# Substitutions in a minibinder against FabG

The target was the 3-oxoacyl-[acyl-carrier-protein] reductase FabG from Enterobacteriaceae.

Target sequence: MTERIALVTGGSRGLGKNAALKLADKGVGILLTWNSSQQEALDVVREIEQKGMKAAALQLNVGDVTHFDAFARQVEEKLHEVWQRSSFDYLLNNAGVGLYAPLC

Starting minibinder sequence: MSEEEMEELVRRLRGRARLIAALYRRFDFVAITVVEDPRGKFIGLVYPGGEVVPPPDEDQIRALERVVDEDPSLPESERRRLRRALEALR

A model of the two together, with the target as the first chain:
Amino acid sequence: MTERIALVTGGSRGLGKNAALKLADKGVGILLTWNSSQQEALDVVREIEQKGMKAAALQLNVGDVTHFDAFARQVEEKLHEVWQRSSFDYLLNNAGVGLYAPLC
Amino acid sequence: MSEEEMEELVRRLRGRARLIAALYRRFDFVAITVVEDPRGKFIGLVYPGGEVVPPPDEDQIRALERVVDEDPSLPESERRRLRRALEALR
């Protein structure tokens, strides 16, 4: 009945993007984050919407914890805008500040 | 695990713990945390109160406990919640 919603940090590329797409294949609405490229995030949102699921994107730099409270307010606003809800169901806590990501 | 590798793992996990804490002030949700080695290799997912597939090893659990115990910005109630979640993973 009610669509499940997952917040996927770092969902615009890599493992986060793949996870977001797989969750959308399972009927989960996706709120994803991006740090440096809004266009990559919007492309993923469009891909999820083409599967018939609702999706949205927000900017988040997980390396800057001073902005997390403002981010939480943005999440609340986006949930109301897109899903008419006040909460979500799952956090996929994927984004990280990795010095080794491309070298590993 | 080298000291450098442990320090990098702690730093990445600290950011994730801080995000969880900030979100719990406004939302009720189930946190699923990506677990990686210091080089960013995917190891598994952690579900609150459930099994990990694959489960984190003891070094990763100890790194998370260090982040939780040593972060002075975590409210005590959030610190307690995170500790219980980590203990459940053992």

Every structure and outcome here reflects how a prediction model saw the interface, and none was measured in a lab.

## Helix 1 and the first strand

The first design combined Leu23Pro in the binder's helix 1 with Arg39Trp in a loop, and it ranked lower than the starting sequence. Neither sequence could be placed confidently on the target, so there were no contacts to explain the difference. Proline tends to disrupt a helix and may have done so here, but its effect could not be separated from the tryptophan's.

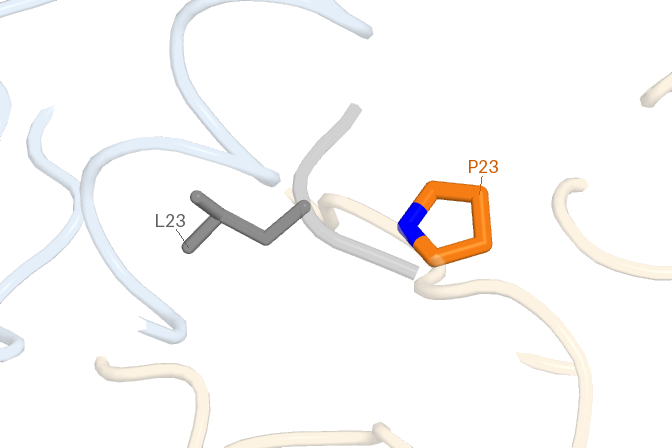
Leu23Pro, with the old side chain in gray and the new in orange; target residues are blue in close-ups, but none is near enough to appear here. Only one of the repeated predictions is pictured each time, with dashes for its possible hydrogen bonds; the text counts only contacts that most of the models share.

Glu8Leu in helix 1, Phe27Leu in the following loop and Ile32Trp in strand 1 together also ranked lower than the start, which remained the running best. The design exchanged a charge for a hydrophobe, removed one aromatic side chain and added another. With its placement still uncertain, the cause stayed open.

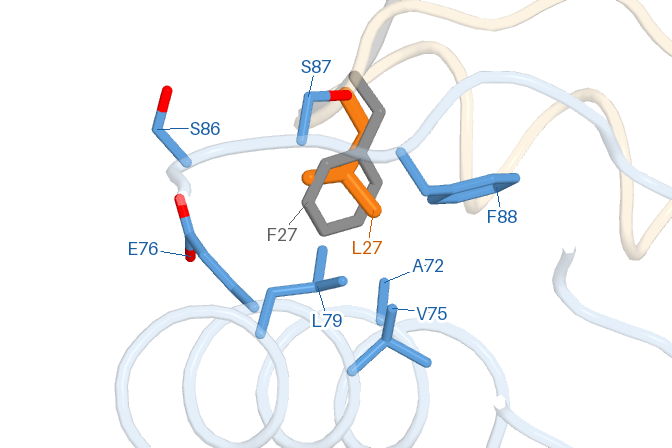
Phe27Leu among target residues including Val75, Leu79 and Phe88.

Thr33Val, alone in strand 1, ranked far higher and became the running best. The binder now had a well-defined predicted position, with Val33 resting against target Asn93. Threonine and valine are nearly the same shape, differing in a hydroxyl versus a methyl group. The nonpolar version probably tolerated burial better or steadied the strand, while keeping the β-branching that suits a sheet.

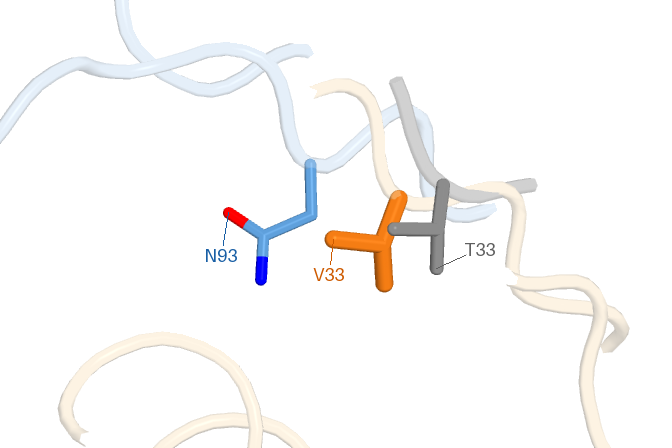
Thr33Val beside target Asn93.

## The helix face and the strand edge

On that Val33 background, Leu19Ala in helix 1 ranked far lower. The binder's Leu19 had nestled against target Phe68 and Phe71, and with alanine there the model no longer settled on a binding mode. A single methyl group presumably could not fill the space beside those two rings.

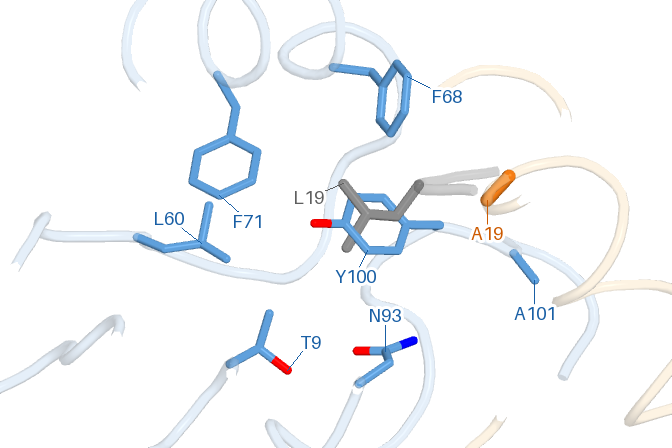
Leu19Ala with target residues including Leu60, Phe68 and Phe71.

Pairing Val34Gln in strand 1 with Ala88Leu in helix 3 gave a design that ranked far lower than the running best and had no reliable placement. The binder's Val34 had formed a backbone-to-backbone hydrogen bond with target Asn93, while its Ala88 had made no consistent contact. Glutamine can make the same backbone bond but favors a strand less than valine does. That made it a plausible suspect, although the leucine could have disturbed the binder's own fold.

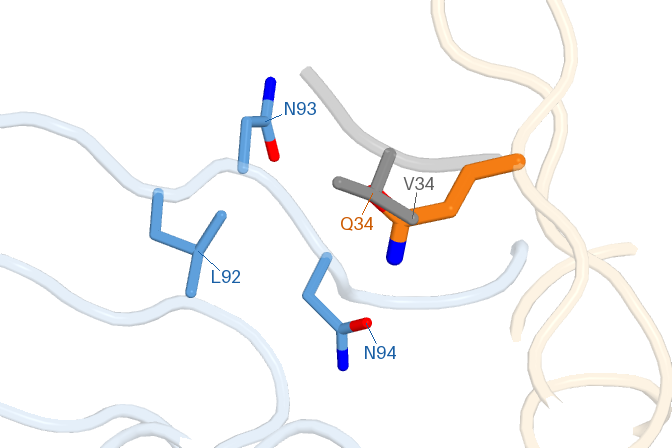
Val34Gln overlaid on the earlier pose, with target Leu92, Asn93 and Asn94.

Leu19Tyr, Ile20Val and Arg25Leu, all in helix 1, ranked far lower as a set. In the running best, Leu19 met the target's two phenylalanines, Ile20 grazed target Leu91 and Asn93, and Arg25 formed a salt bridge with target Asp69. The new design could not be docked with confidence. It put a larger, partly polar ring at a hydrophobic site, trimmed the neighboring side chain and removed a charge pair, any of which might have contributed.

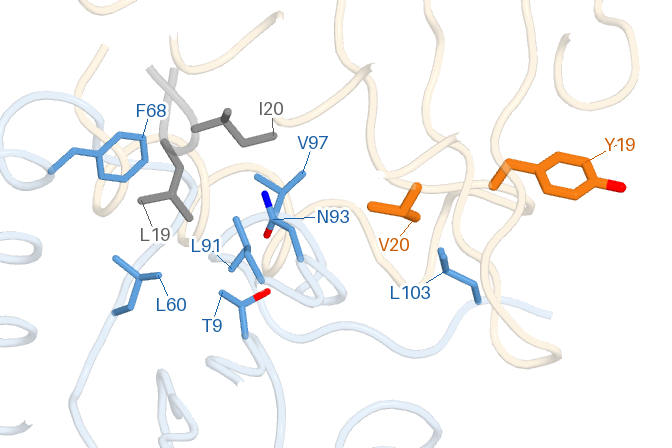
Leu19Tyr and Ile20Val overlaid on the earlier pose, with target residues including Phe68, Leu91 and Asn93.

Val34Arg by itself ranked far lower. The defined complex was lost, and with it any dependable backbone bond to target Asn93. This isolated position 34 and showed that a side chain can matter even where the contact runs through the backbone. Valine likely helped hold the strand in shape in a way that a long, charged arginine could not.

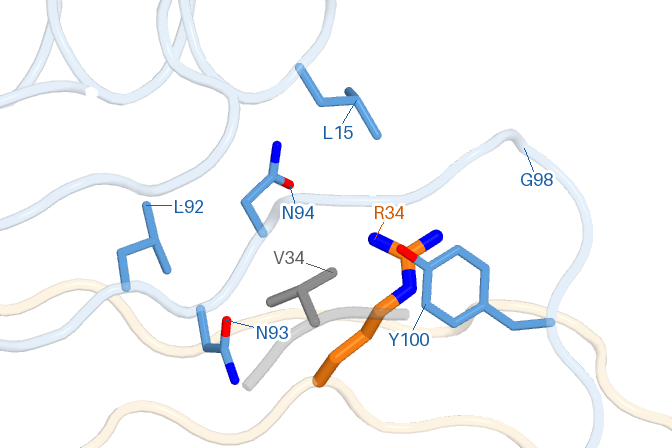
Val34Arg with target residues including Leu15, Leu92 and Asn93.

## Helix 3

Ala85Phe ranked about level with the running best and was not kept. Neither the alanine nor the phenylalanine at this helix 3 position made a lasting contact with the target. In that pose, the added hydrophobic surface apparently had no partner across the interface.

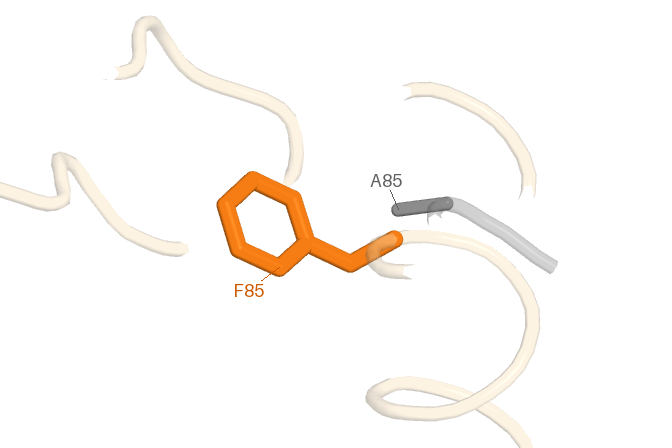
Ala85Phe, with no target residue near enough to draw.

Next door, Arg84Glu left the ranking essentially unchanged, so the Thr33Val design stayed the running best. Position 84 had no stable target contact with either charge, which probably explains why the reversal was tolerated. Elsewhere, the binder's Ile32 picked up a contact with target Ala101, without evident benefit.

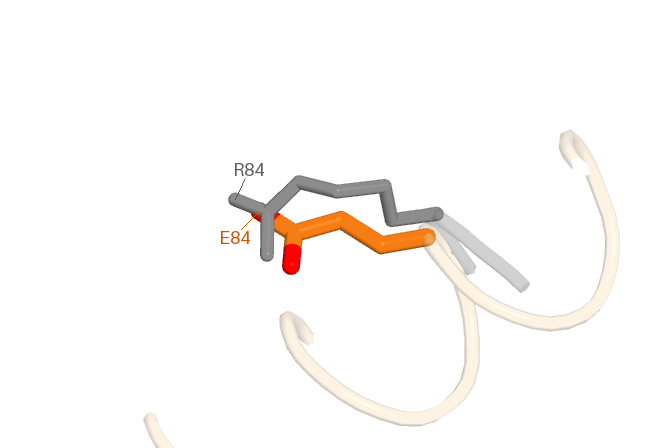
Arg84Glu, with no target residue within drawing range.

## Helix 1 and the loop after it

A design carrying Arg18Phe and Arg26Asp in helix 1 ranked far lower, and its position on the target became uncertain. Arg18 had leaned on target Val65. Arg26 had lain against target Ala72 and Arg73 and formed a salt bridge with target Glu76. Although Arg26 sat near a like charge on Arg73, aspartate would offer less packing surface and could repel Glu76. That was a reasonable explanation, but the phenylalanine may have shared the blame.

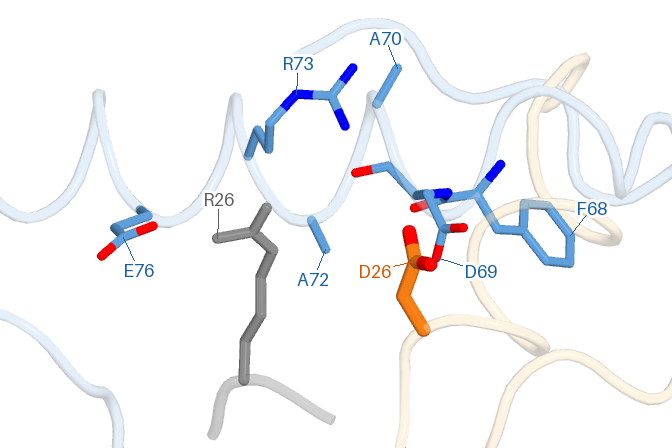
Arg26Asp overlaid on the earlier pose, with target residues including Ala72, Arg73 and Glu76.

With Leu19Asp as its only substitution, the next design ranked far lower. Leucine's packing against target Phe68 and Phe71 gave way to a complex the model could not resolve. Burying a carboxylate among nonpolar groups is generally costly. Taken with the alanine result, this suggested that the site needed both hydrophobicity and enough length to reach the rings.

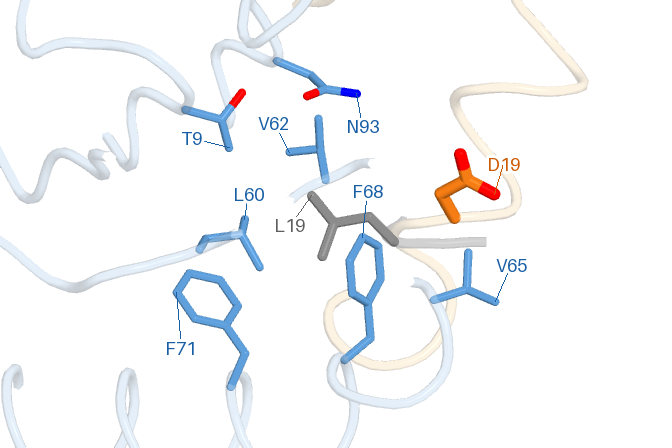
Leu19Asp with target residues including Leu60, Phe68 and Phe71.

Phe29Trp, in the loop leading into strand 1, also ranked far lower. The binder's Phe29 had fitted against target Phe88 and Leu91, whereas the tryptophan design had no trustworthy pose. Aromatic character alone was evidently insufficient, and the indole may have been too bulky or too polar for the space.

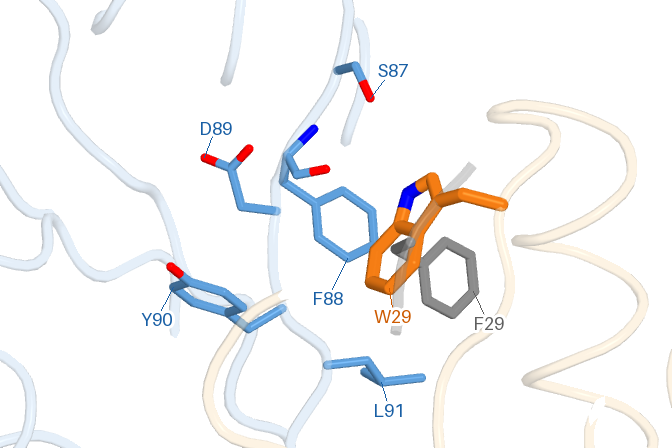
Phe29Trp beside the target stretch from Ser87 to Leu91.

Arg25Glu and Arg26Leu in helix 1 came with Phe42Met in strand 2, and the combination ranked far lower. The two arginines had formed salt bridges with target Asp69 and Glu76, respectively, and Phe42 had touched target Leu15. No clear binding mode remained. Removing both positive charges and placing a glutamate near Asp69 probably suited this acidic patch poorly, though none of the three substitutions was tested alone.

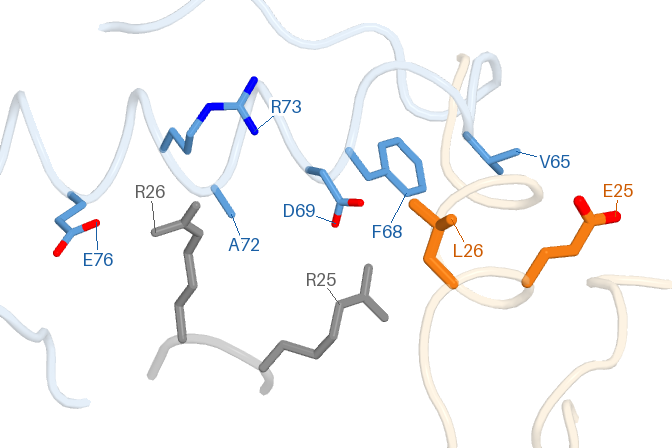
Arg25Glu and Arg26Leu overlaid on the earlier pose, with target residues including Asp69, Arg73 and Glu76.

## The middle of helix 1 and the face of helix 3

Gly15Leu in helix 1, joined by Arg84Glu and Ala85Phe in helix 3, ranked far higher, and all three were carried into the new running best. Gly15 had only brushed target Phe68, while the leucine made light contact with target Val62, Gly63, Val65 and Phe68. The pose shifted, and helix 3 now engaged. Glu84 formed a salt bridge with target Arg4 and a hydrogen bond to target Tyr90, and Phe85 settled against target Leu23, Tyr90, Leu91 and Leu92.

Other contacts changed too. The binder's own Leu23 reached target Leu7, its Asp28 backbone hydrogen-bonded to target Ser87, and its Val30 met target Tyr90, while its Arg16 lost contact with target Asn93.

Each helix 3 substitution had been neutral alone, so their contacts depended on context. Replacing a flexible glycine may have firmed up helix 1 and favored a pose in which the glutamate and phenylalanine found partners. However, Gly15Leu was never tried by itself, nor the other two as a pair, so the credit belonged to the combination.

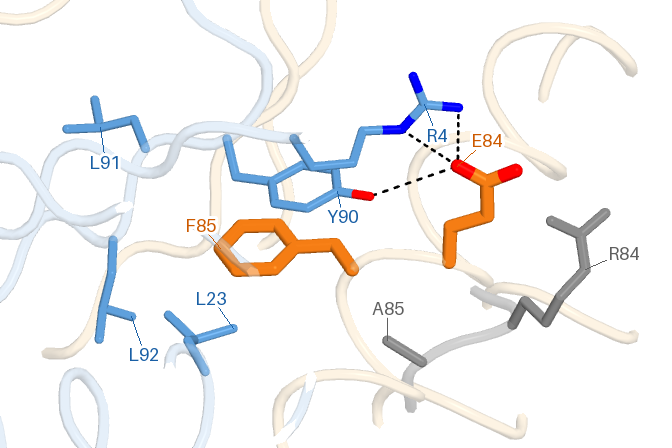
Arg84Glu and Ala85Phe with target Arg4, Leu23, Tyr90, Leu91 and Leu92.

Adding Arg12Glu in helix 1 and Glu36Asp in strand 1 produced a design that ranked higher and took over as the running best. Arg12 had rested on target Val97 and hydrogen-bonded to the backbone of target Gly98. Glu12 instead lay against target Gly96 and bonded to the backbone of Val97. Glu36 had skimmed target Leu15 and Leu99, and the shorter Asp36 kept only the faint contact with the former.

The binder's Arg16 also regained its packing against target Asn93 and added hydrogen bonds with it. A carboxylate can accept a hydrogen bond from a backbone NH, so Glu12 may have suited this glycine-rich target loop. It might also have helped position Arg16, one helical turn away. The separate contributions of the two substitutions remained unknown.

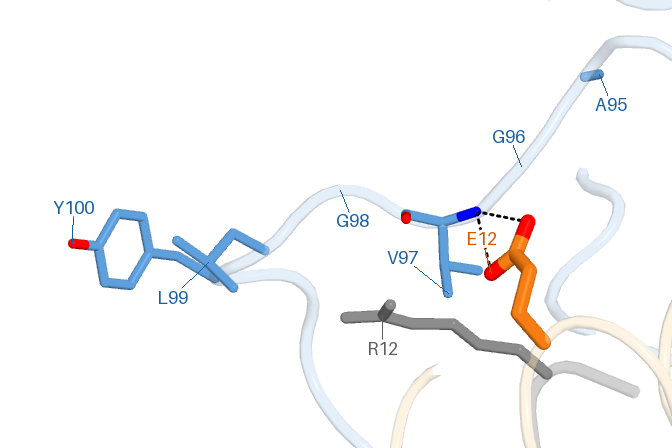
Arg12Glu beside the target stretch from Ala95 to Tyr100.

## The aromatic loop and strand 1

Arg18Met in helix 1, Phe27Lys in the loop and Arg90Phe at the C-terminus together ranked far lower than the updated running best. Arg18 had contacted target Val65 and Phe68, and Arg90 had just reached target Lys22 and Lys26. Phe27 had been tucked among target Ala72, Val75, Glu76, Leu79, Ser86, Ser87 and Phe88. The variant lacked a convincing placement. Putting a charged lysine in that largely nonpolar pocket seemed the likeliest cause, although it was not isolated.

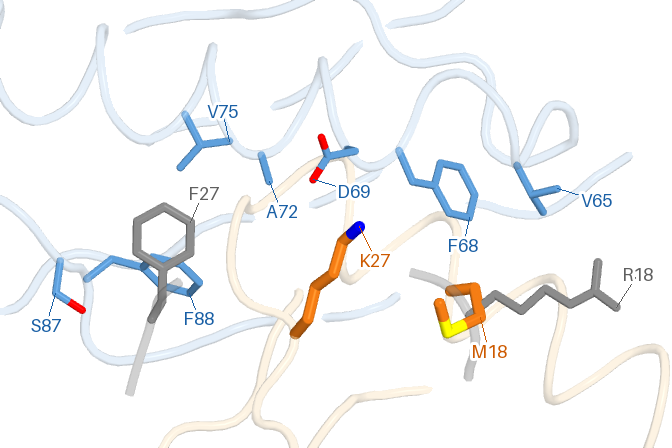
Phe27Lys and Arg18Met overlaid on the earlier pose, with target residues including Val65, Phe68, Val75 and Phe88.

The single substitution Phe29Tyr ranked far lower. Tyrosine touched the same target residues as phenylalanine had, namely Phe88, Asp89 and Leu91, while the binder's Leu23 traded target Leu7 for target Phe71. These contacts did not explain so large a drop. Since tyrosine and tryptophan both add size and a polar group, one inference was that the site had little tolerance for such additions.

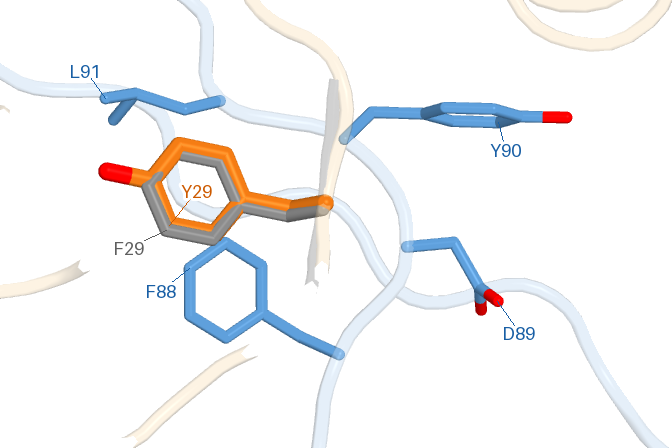
Phe29Tyr with target Phe88, Asp89, Tyr90 and Leu91.

Combining Arg18Phe in helix 1 with Ala31Arg and Val34Tyr in strand 1 sent the ranking far lower and left the complex poorly defined. Previously, Arg18 had lain against target Val65 and Phe68, Ala31 had sat against target Leu91, and Val34 had paired with the backbone of target Asn93. Two much larger side chains could have crowded the strand pairing. Arg18Phe had also appeared in an earlier low-ranking design, so the strand substitutions could not be singled out.

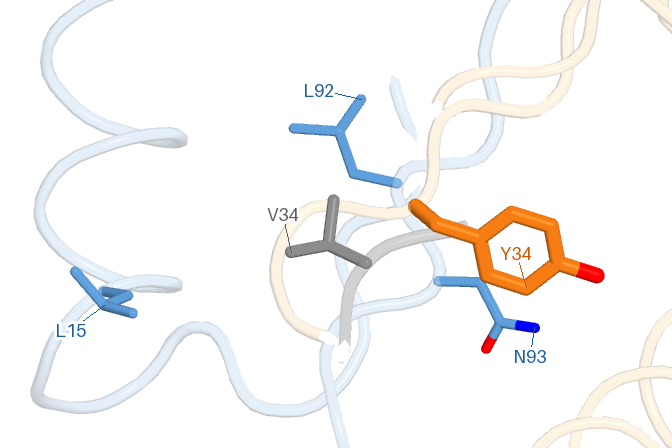
Val34Tyr with target Leu15, Leu92 and Asn93.

## The whole interface

The best design overall carried Arg12Glu, Gly15Leu, Thr33Val, Glu36Asp, Arg84Glu and Ala85Phe. It ranked far higher than the start and had a confidently predicted interface.

Its sequence: MSEEEMEELVRELRLRARLIAALYRRFDFVAIVVVDDPRGKFIGLVYPGGEVVPPPDEDQIRALERVVDEDPSLPESERRRLREFLEALR

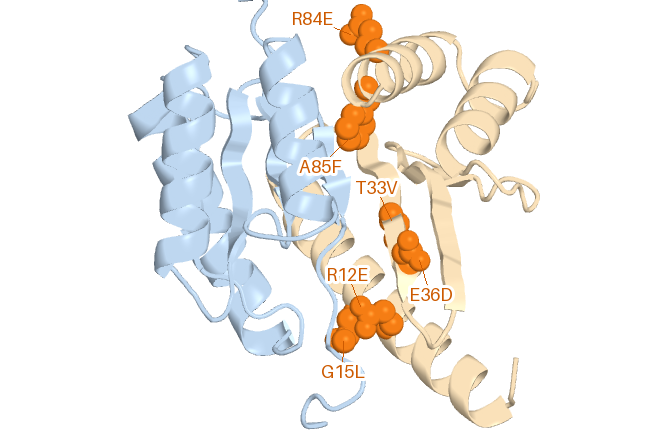
The whole final complex, with the target in pale blue, the binder in pale orange and the side chains that differ from the start as orange spheres.

The predictions favored a binder that paired a strand with the target's own, with Val30, Ile32 and Val34 making backbone hydrogen bonds along target Asp89, Leu91 and Asn93. Compact nonpolar side chains suited this strand. Valine was strongly preferred to threonine at position 33, and every design that replaced Val34 ranked far lower.

Beside the strand, the model favored closely fitted hydrophobes: Leu19 against target Leu60, Phe68 and Phe71, Phe27 near target Val75 and Leu79, and Phe29 against target Phe88 and Leu91. Single substitutions supported positions 19 and 29, whereas the case for Phe27 rested on its contacts and on combined changes. Phe85 covered the patch around target Leu23 and Leu92 when accompanied by the binder's Glu84 and Leu15, with that leucine ending up against target Val97.

Around the rim, the favored design matched Arg26 to target Glu76 and Glu84 to target Arg4, while Glu12 and Arg16 hydrogen-bonded to the target backbone from Asn93 to Val97. The predictions argued against a small or charged residue at binder position 19, a larger or more polar ring at 29, and a long, charged side chain at 34. Less directly, they also argued against a lysine at 27 and against giving up the arginines at 25 and 26 that faced the target's acidic residues.